# Side-chain substitutions in a minibinder against a DUF503 protein

The target is a bacterial DUF503 domain-containing protein.

Target sequence: MVVGVSRVDIFFPENHSLKDKRQMLRKVIEKTRAKFNISMIEVDQSNLWQRARIGFTVAGVRQDHVNKVIENVHEYMESLYLGEVIDTSSEIIVIGNEI

Starting binder sequence: SRAALLAYLLSGEARSVVLEKARRVESSSRRKNGFTVEKVEEALSNGLSDALYRELMRGLSAAVDRFREEGRPELIAVAFGLMSYFIALRRALS

Folding the sequences together gives this model.
């Protein structure tokens, strides 16, 4: 079994309040989870009006498939035009018979 | 218009403000984070490649993390202003 873990930093250049961030982040998370079979949450629930940090996980059988899903999720989040994806960090965890 | 925005973003006035803010972020950072005035000068003089953009934005985001830990919200606002500038510059150049 393979698990992909990804962290995504999103910048909202036009936000002026935590309410604005919450509304935009909810849209990003809801739309992304509706498109992909993933677990996705806000991580580091800071009081920063213009930056949010999102974490998500992907389960699969093959590493190349999990990597492709991660890439597709990043691309989809950018395509929403709700915020700017400014950084990503991803890791692949292999859980197999040799554990 | 896109051409008018680009002319402003690279004007002497805008360059001076951006460089002053960049010096403030770099000099206030207690750890190296990849954001430097030299990289900003490169972007303003030689153009903003995708690689340089990603380096600057990652470095600014790391600086925000440190400034938040240190309780320095004015510096967070400076870093966010720089992020907005580079987003606008990237869009105007594309």
């Amino acid at each position: 079994m393979v698990v992909g873990v990804s962290r995504v930093d999103i910048f909202f250049p036009e936000n002026h309040s935590l309410k604005d961030k919450r509304q935009m982040l909810r849209k990003v998370i809801e739309k992304t989870r509706a498109k992909f079979n993933i677990s996705m949450i806000e991580v580091d629930q800071s009081n920063l009006w213009q930056r949010a940090r999102i974490g998500f996980t992907v389960a699969g059988v093959r590493q190349d498939h999990v990597n492709k899903v991660i890439e597709n999720v990043h691309e989809y989040m950018e395509s929403l035009y709700l915020g700017e994806v400014i950084d990503t960090s991803s890791e692949i965890i292999v859980i197999g018979n040799e554990i | 218009s896109r051409a008018a925005l680009l002319a402003y973003l690279l004007s002497g006035e805008a360059r001076s403000v951006v460089l002053e803010k960049a010096r403030r972020v770099e000099s206030s950072s207690r750890r190296k984070n990849g954001f430097t005035v030299e990289k900003v000068e490169e972007a303003l003089s030689n153009g903003l490649s995708d690689a340089l953009y990603r380096e600057l934005m990652r470095g600014l985001s790391a600086a925000v993390d440190r400034f938040r830990e240190e309780g320095r919200p004015e510096l967070i606002a400076v870093a966010f202003g720089l992020m907005s500038y580079f987003i606008a510059l990237r869009r105007a150049l594309s």

Every structure and binding outcome here is computed, and none has been measured.

## Binder helices 4 and 5 opposite target Phe11 and Leu48

The first variant, p.Phe80Tyr, adds a hydroxyl to a ring on binder helix 5 that nestles among target Phe11, Leu48, Gln50 and Arg51. It is predicted to weaken binding greatly relative to the parent sequence, meaning the best design so far, which is replaced only when a variant improves on it. The binder cannot be placed reliably, so any explanation is tentative, but the site may have trouble accommodating a polar tip on the ring.

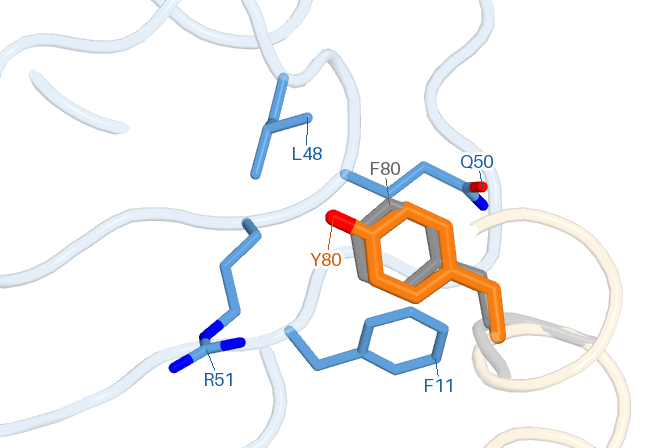
Binder p.Phe80Tyr, with the old side chain in gray, the new one in orange, and target Phe11, Leu48, Gln50 and Arg51 in blue. The close-ups each come from a single predicted structure, whose polar contacts are dashed; the text goes by what most predictions agree on, which may be fewer bonds.

With p.Phe80Leu, the same ring gives way to a smaller, branched hydrocarbon. By the model, this variant is far less likely to bind. Again there is no trustworthy arrangement to inspect, though the result suggests that hydrophobicity alone is not enough here.

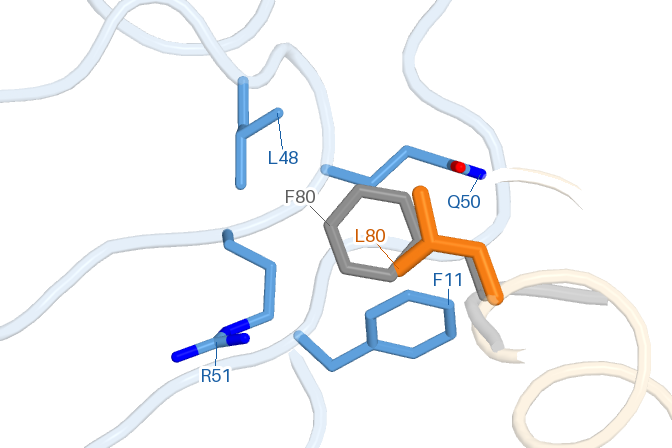
Binder p.Phe80Leu among target Phe11, Leu48, Gln50 and Arg51.

On binder helix 4, p.Val64Gln puts a longer, polar side chain where valine just grazes target Leu48 and Arg51. This is predicted to weaken binding. The new contacts are uncertain, but an amide beside a leucine could lose hydrogen bonds to water without finding replacements.

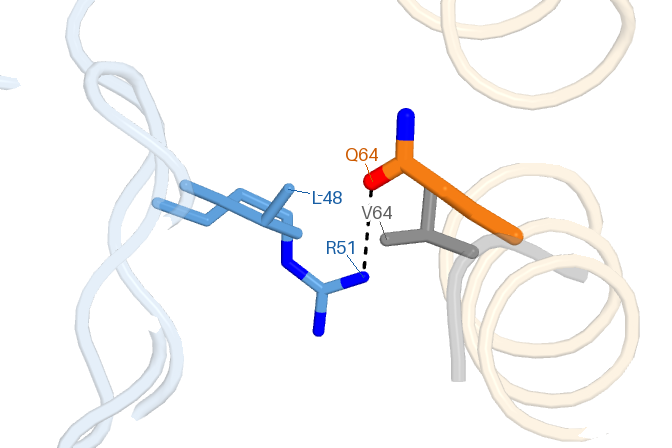
Binder p.Val64Gln beside target Leu48 and Arg51.

The substitution p.Ser84Phe brings a large ring to a binder position that only brushes target Phe11 and Pro13. The model makes the variant much less likely to bind and finds no dependable placement for it. Although these neighbours are nonpolar, a rigid ring may simply not fit beside them.

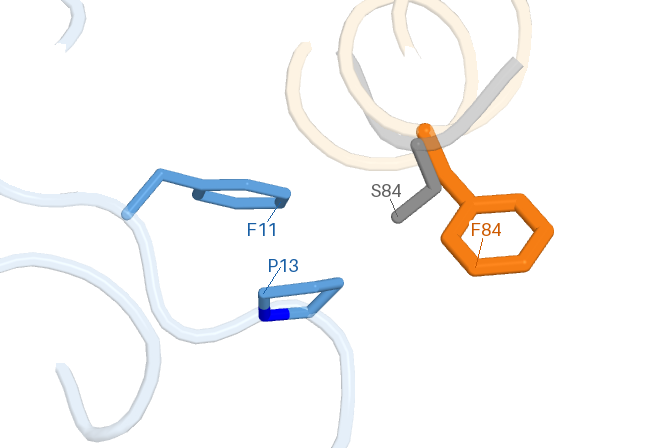
Binder p.Ser84Phe with target Phe11 and Pro13.

One helical turn along, p.Ile87Val trims a carbon from a binder side chain resting against target Phe11 and Glu84. The change is predicted to strengthen binding, and this variant becomes the parent sequence. Valine keeps both neighbours and also meets target Pro13. Elsewhere, binder Met57 reaches target Phe11 and binder Asp65 moves away from the like-charged target Asp44, although binder Ser61 loses its hydrogen bond to target Asp9. The shorter side chain may let the helices settle more comfortably.

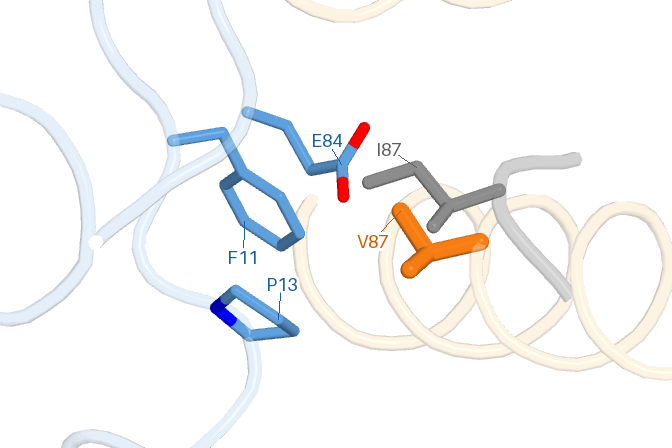
Binder p.Ile87Val against target Phe11, Pro13 and Glu84.

With Val87 carried forward, p.Phe80Ile replaces the binder ring that still sits among target Phe11, Leu48, Gln50 and Arg51. Binding is predicted to weaken sharply. Of those partners, isoleucine retains only Phe11, and binder Ile76 also loses target Leu48. A compact, branched side chain apparently cannot span the surface that the flat ring covers.

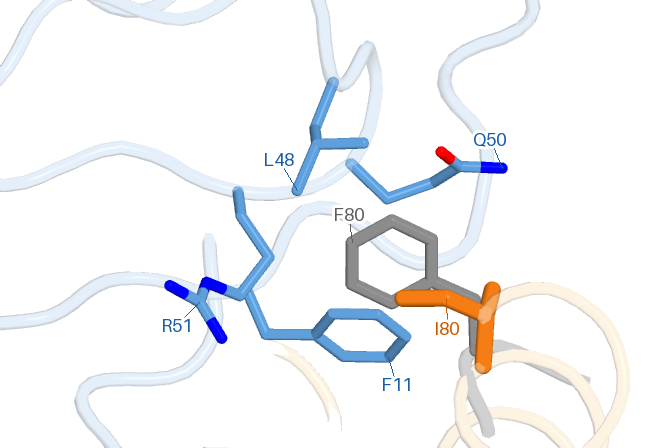
Binder p.Phe80Ile among target Phe11, Leu48, Gln50 and Arg51.

In p.Met83Ile, a flexible binder side chain lying against target Phe11 becomes one that branches near the backbone. The variant is less likely to bind, by the model. Isoleucine touches target Phe11 and Ile86, and new hydrogen bonds join binder Arg58 to the backbone of target Thr88 and binder Ser61 to target Asp9. However, binder Met57 and Val87 both lose target Phe11, binder Tyr53 loses its hydrogen bond to target Glu84, and binder Asp65 again approaches target Asp44. The stiffer residue seems to gain contacts at the expense of more useful ones.

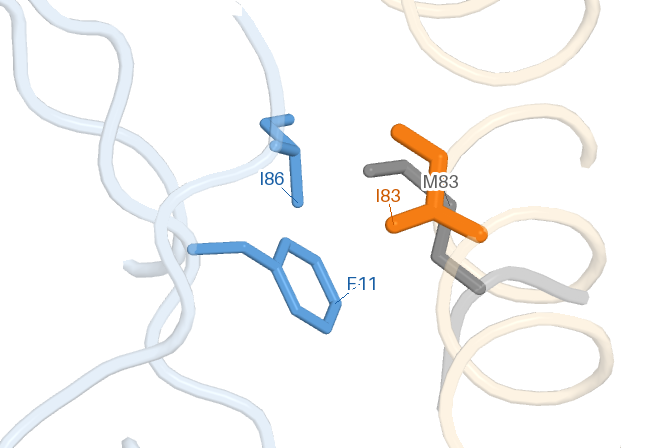
Binder p.Met83Ile beside target Phe11 and Ile86.

## The acidic rim and the nonpolar centre

The substitution p.Arg91Lys keeps the positive charge of a binder residue that forms salt bridges with target Glu14 and Glu84. Predicted binding is essentially unchanged, and the parent sequence keeps arginine. Lysine makes no lasting contact with the target, which suggests that these particular salt bridges are dispensable.

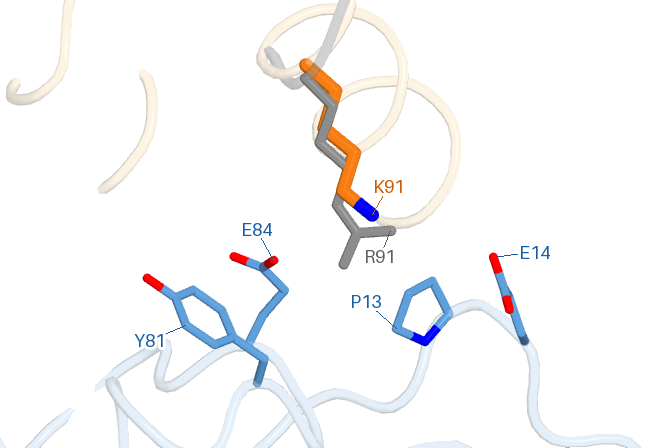
Binder p.Arg91Lys near target Pro13, Glu14, Tyr81 and Glu84.

Now in the Val87 background, p.Phe80Tyr again alters the binder ring contacting target Phe11, Leu48, Gln50 and Arg51. The model finds this variant far less likely to bind. Tyrosine keeps all those neighbours except Leu48, while binder Ile76 also parts from target Leu48 and binder Met57 from target Phe11. Making room for the hydroxyl probably disturbs packing well beyond the ring itself.

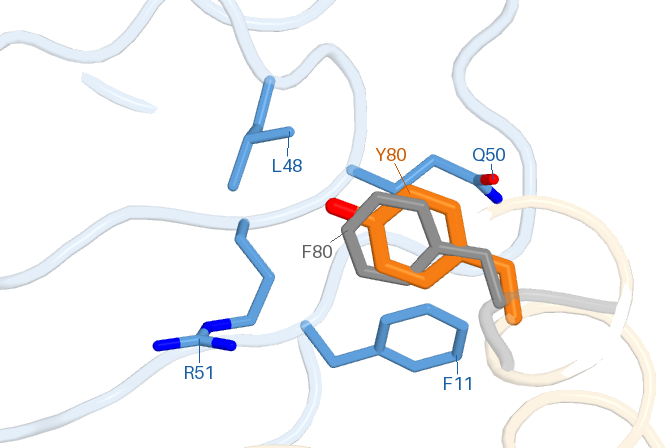
Binder p.Phe80Tyr with target Phe11, Leu48, Gln50 and Arg51.

Binder Val64 leans on target Leu48 in the current parent sequence, and p.Val64Ile enlarges it by a carbon. The variant is about as likely to bind, by the model, so valine stays. Isoleucine only skims target Leu48 and Arg51. A similar nonpolar residue seems acceptable, but the added bulk brings no closer fit.

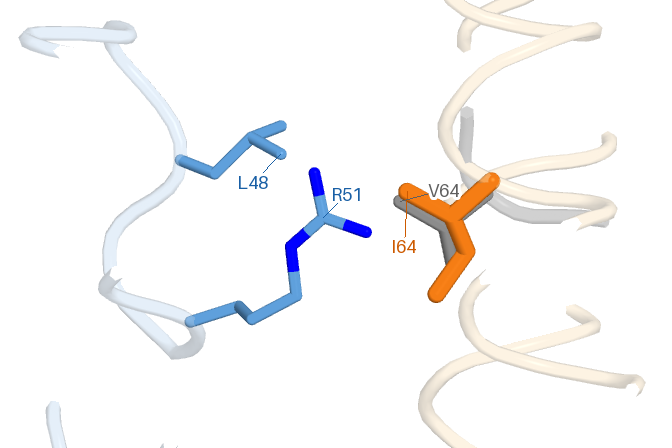
Binder p.Val64Ile beside target Leu48 and Arg51.

With p.Phe80Ala, a methyl group stands in for the binder side chain spanning target Phe11, Leu48, Gln50 and Arg51. This is predicted to weaken binding severely. Alanine scarcely reaches target Phe11 and Gln50, and the salt bridge from binder Asp65 to target Arg53 disappears. Removing the ring likely leaves a hollow in the middle of the interface.

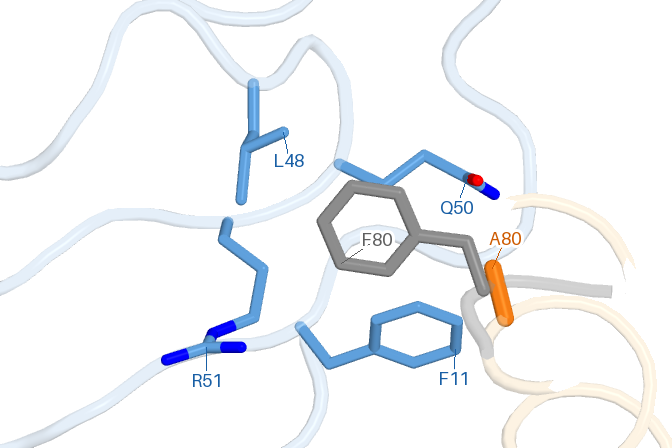
Binder p.Phe80Ala among target Phe11, Leu48, Gln50 and Arg51.

The substitution p.Tyr53Asn shortens a binder residue that hydrogen-bonds to target Glu84. Predicted binding stays about level, and tyrosine is retained. Asparagine has no consistent partner on the target, so the lost bond appears to contribute little, perhaps because water can take its place.

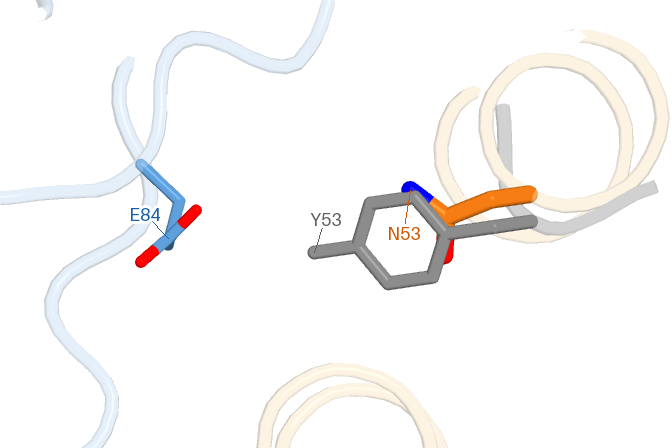
Binder p.Tyr53Asn with target Glu84.

Back beside target Phe11, p.Met83Tyr exchanges the binder methionine touching that ring for a bulky aromatic residue. The result is much less likely to bind, according to the model. No reliable complex emerges to show why. Taken with the isoleucine variant, it suggests that this space suits a slender, flexible chain.

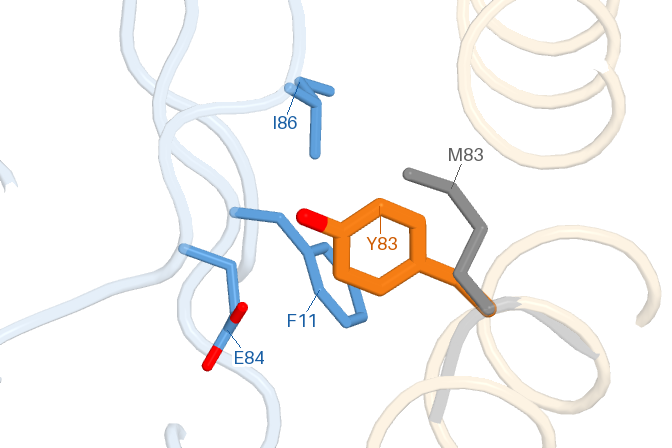
Binder p.Met83Tyr, overlaid on the pose of the parent sequence, with target Phe11, Glu84 and Ile86.

In p.Val64Glu, a negative charge replaces the binder valine that contacts target Leu48. A large weakening of binding is predicted, and the binder's position is left unresolved. Across isoleucine, glutamine and glutamate, outcomes worsen as polarity rises, which fits a growing cost of stripping water from the side chain next to a leucine.

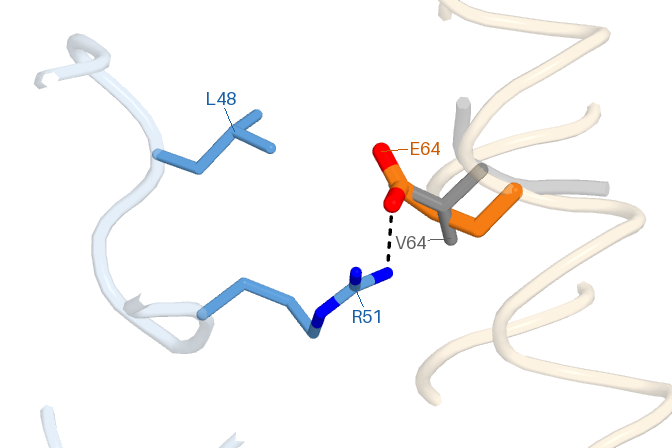
Binder p.Val64Glu beside target Leu48 and Arg51.

## The target's strands and flanking loops

Binder Ser61 hydrogen-bonds to target Arg51 through both its side chain and its backbone, and p.Ser61Phe swaps its hydroxyl for a ring. This is predicted to weaken binding. Phenylalanine keeps the backbone bond and presses against target Asp9, Arg51 and Ile86, but the side-chain bond is gone and binder Asp65 draws near target Asp44. Covering charged residues with a nonpolar ring is probably a poor exchange for that hydrogen bond.

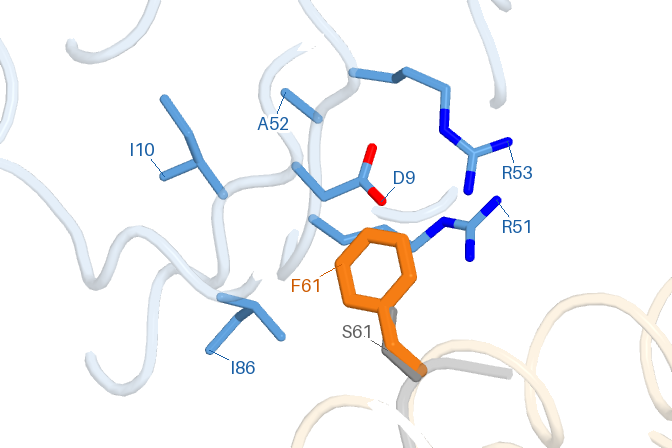
Binder p.Ser61Phe with target Asp9, Ile10, Arg51, Ala52, Arg53 and Ile86.

The substitution p.Arg91Ile removes the binder charge that pairs with target Glu14 and Glu84. By the model, the variant is less likely to bind. Isoleucine finds no stable contact, although binder Ile76, Ala77 and Phe80 now meet target Trp49. Lysine also loses the salt bridges without a similar penalty, so those contacts alone do not explain the result. A positive charge near this acidic rim may help even without a fixed partner.

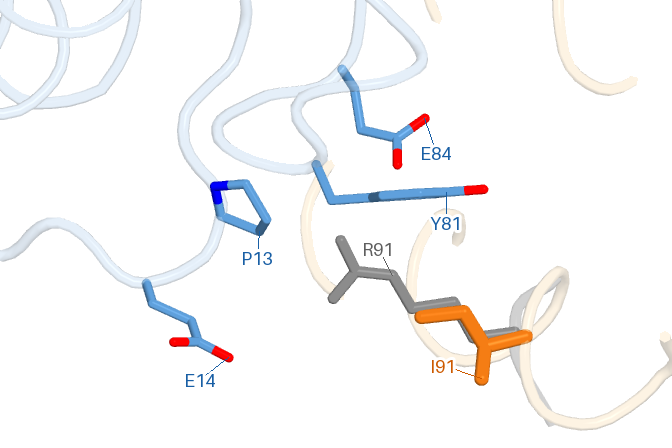
Binder p.Arg91Ile near target Pro13, Glu14, Tyr81 and Glu84.

With p.Ser84Glu, a longer, acidic side chain replaces the binder serine that lightly touches target Phe11, Pro13 and Gln50. It is predicted to strengthen binding greatly, and the variant becomes the parent sequence. The glutamate lies along target Phe11 and Pro13 and hydrogen-bonds to target Gln50. Binder Ile76 and Phe80 gain contact with target Trp49, though binder Asp65 sits close to target Asp44 again. Unlike phenylalanine at this position, glutamate offers a flexible carbon stem for packing and a polar tip for bonding, which plausibly suits this mixed surface.

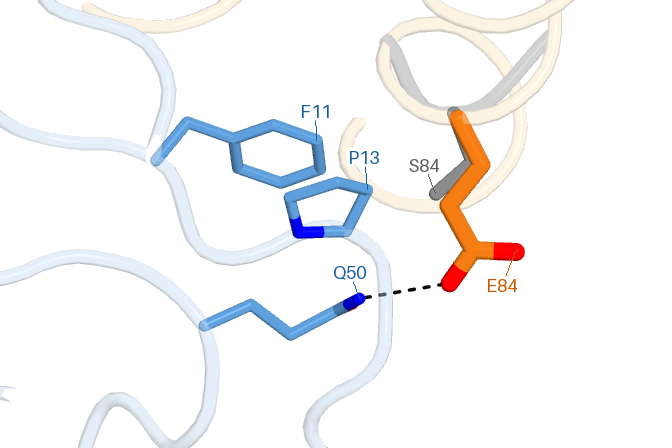
Binder p.Ser84Glu against target Phe11, Pro13 and Gln50.

## The whole interface

The best design overall carries p.Ile87Val and p.Ser84Glu and is, by the model, far more likely to bind than the starting binder.

Final binder sequence: SRAALLAYLLSGEARSVVLEKARRVESSSRRKNGFTVEKVEEALSNGLSDALYRELMRGLSAAVDRFREEGRPELIAVAFGLMEYFVALRRALS

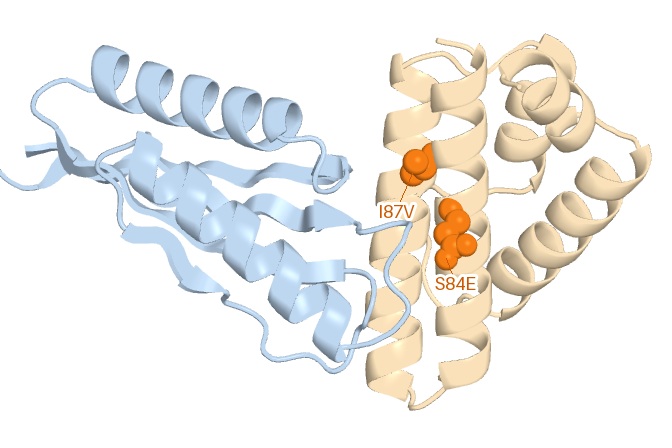
The final complex, with the target in pale blue, the binder in pale orange and the side chains that differ from the start as orange spheres.

The predictions favor a closely fitted nonpolar centre over target Phe11 and Leu48. Binder position 80 calls for phenylalanine, since tyrosine, leucine, isoleucine and alanine all fare far worse. Around it, the binder does best with flexible methionine at 83, valine rather than isoleucine at 87, and valine or isoleucine at 64. Binder Met57, Ile76 and Ala77 extend this modelled surface, though no variant tests them.

Among the binder's polar positions, the predictions favor glutamate at 84 to reach target Gln50, a small hydrogen-bonding serine at 61 facing target Arg51, and a positive residue at 91 near target Glu14 and Glu84. Position 53 accepts either tyrosine or asparagine. Modelled but untested salt bridges link binder Arg58 to target Asp87, binder Asp65 to target Arg51 and Arg53, and binder Arg68 to target Asp44.

The changes to avoid in the binder, by the model, are replacing Phe80, placing aromatic bulk at 61, 83 or 84, branching at 83, adding polarity or charge at 64, and making 91 nonpolar. Extra contacts alone do not ensure stronger predicted binding, so each side chain is best judged together with its effect on the neighbouring residues.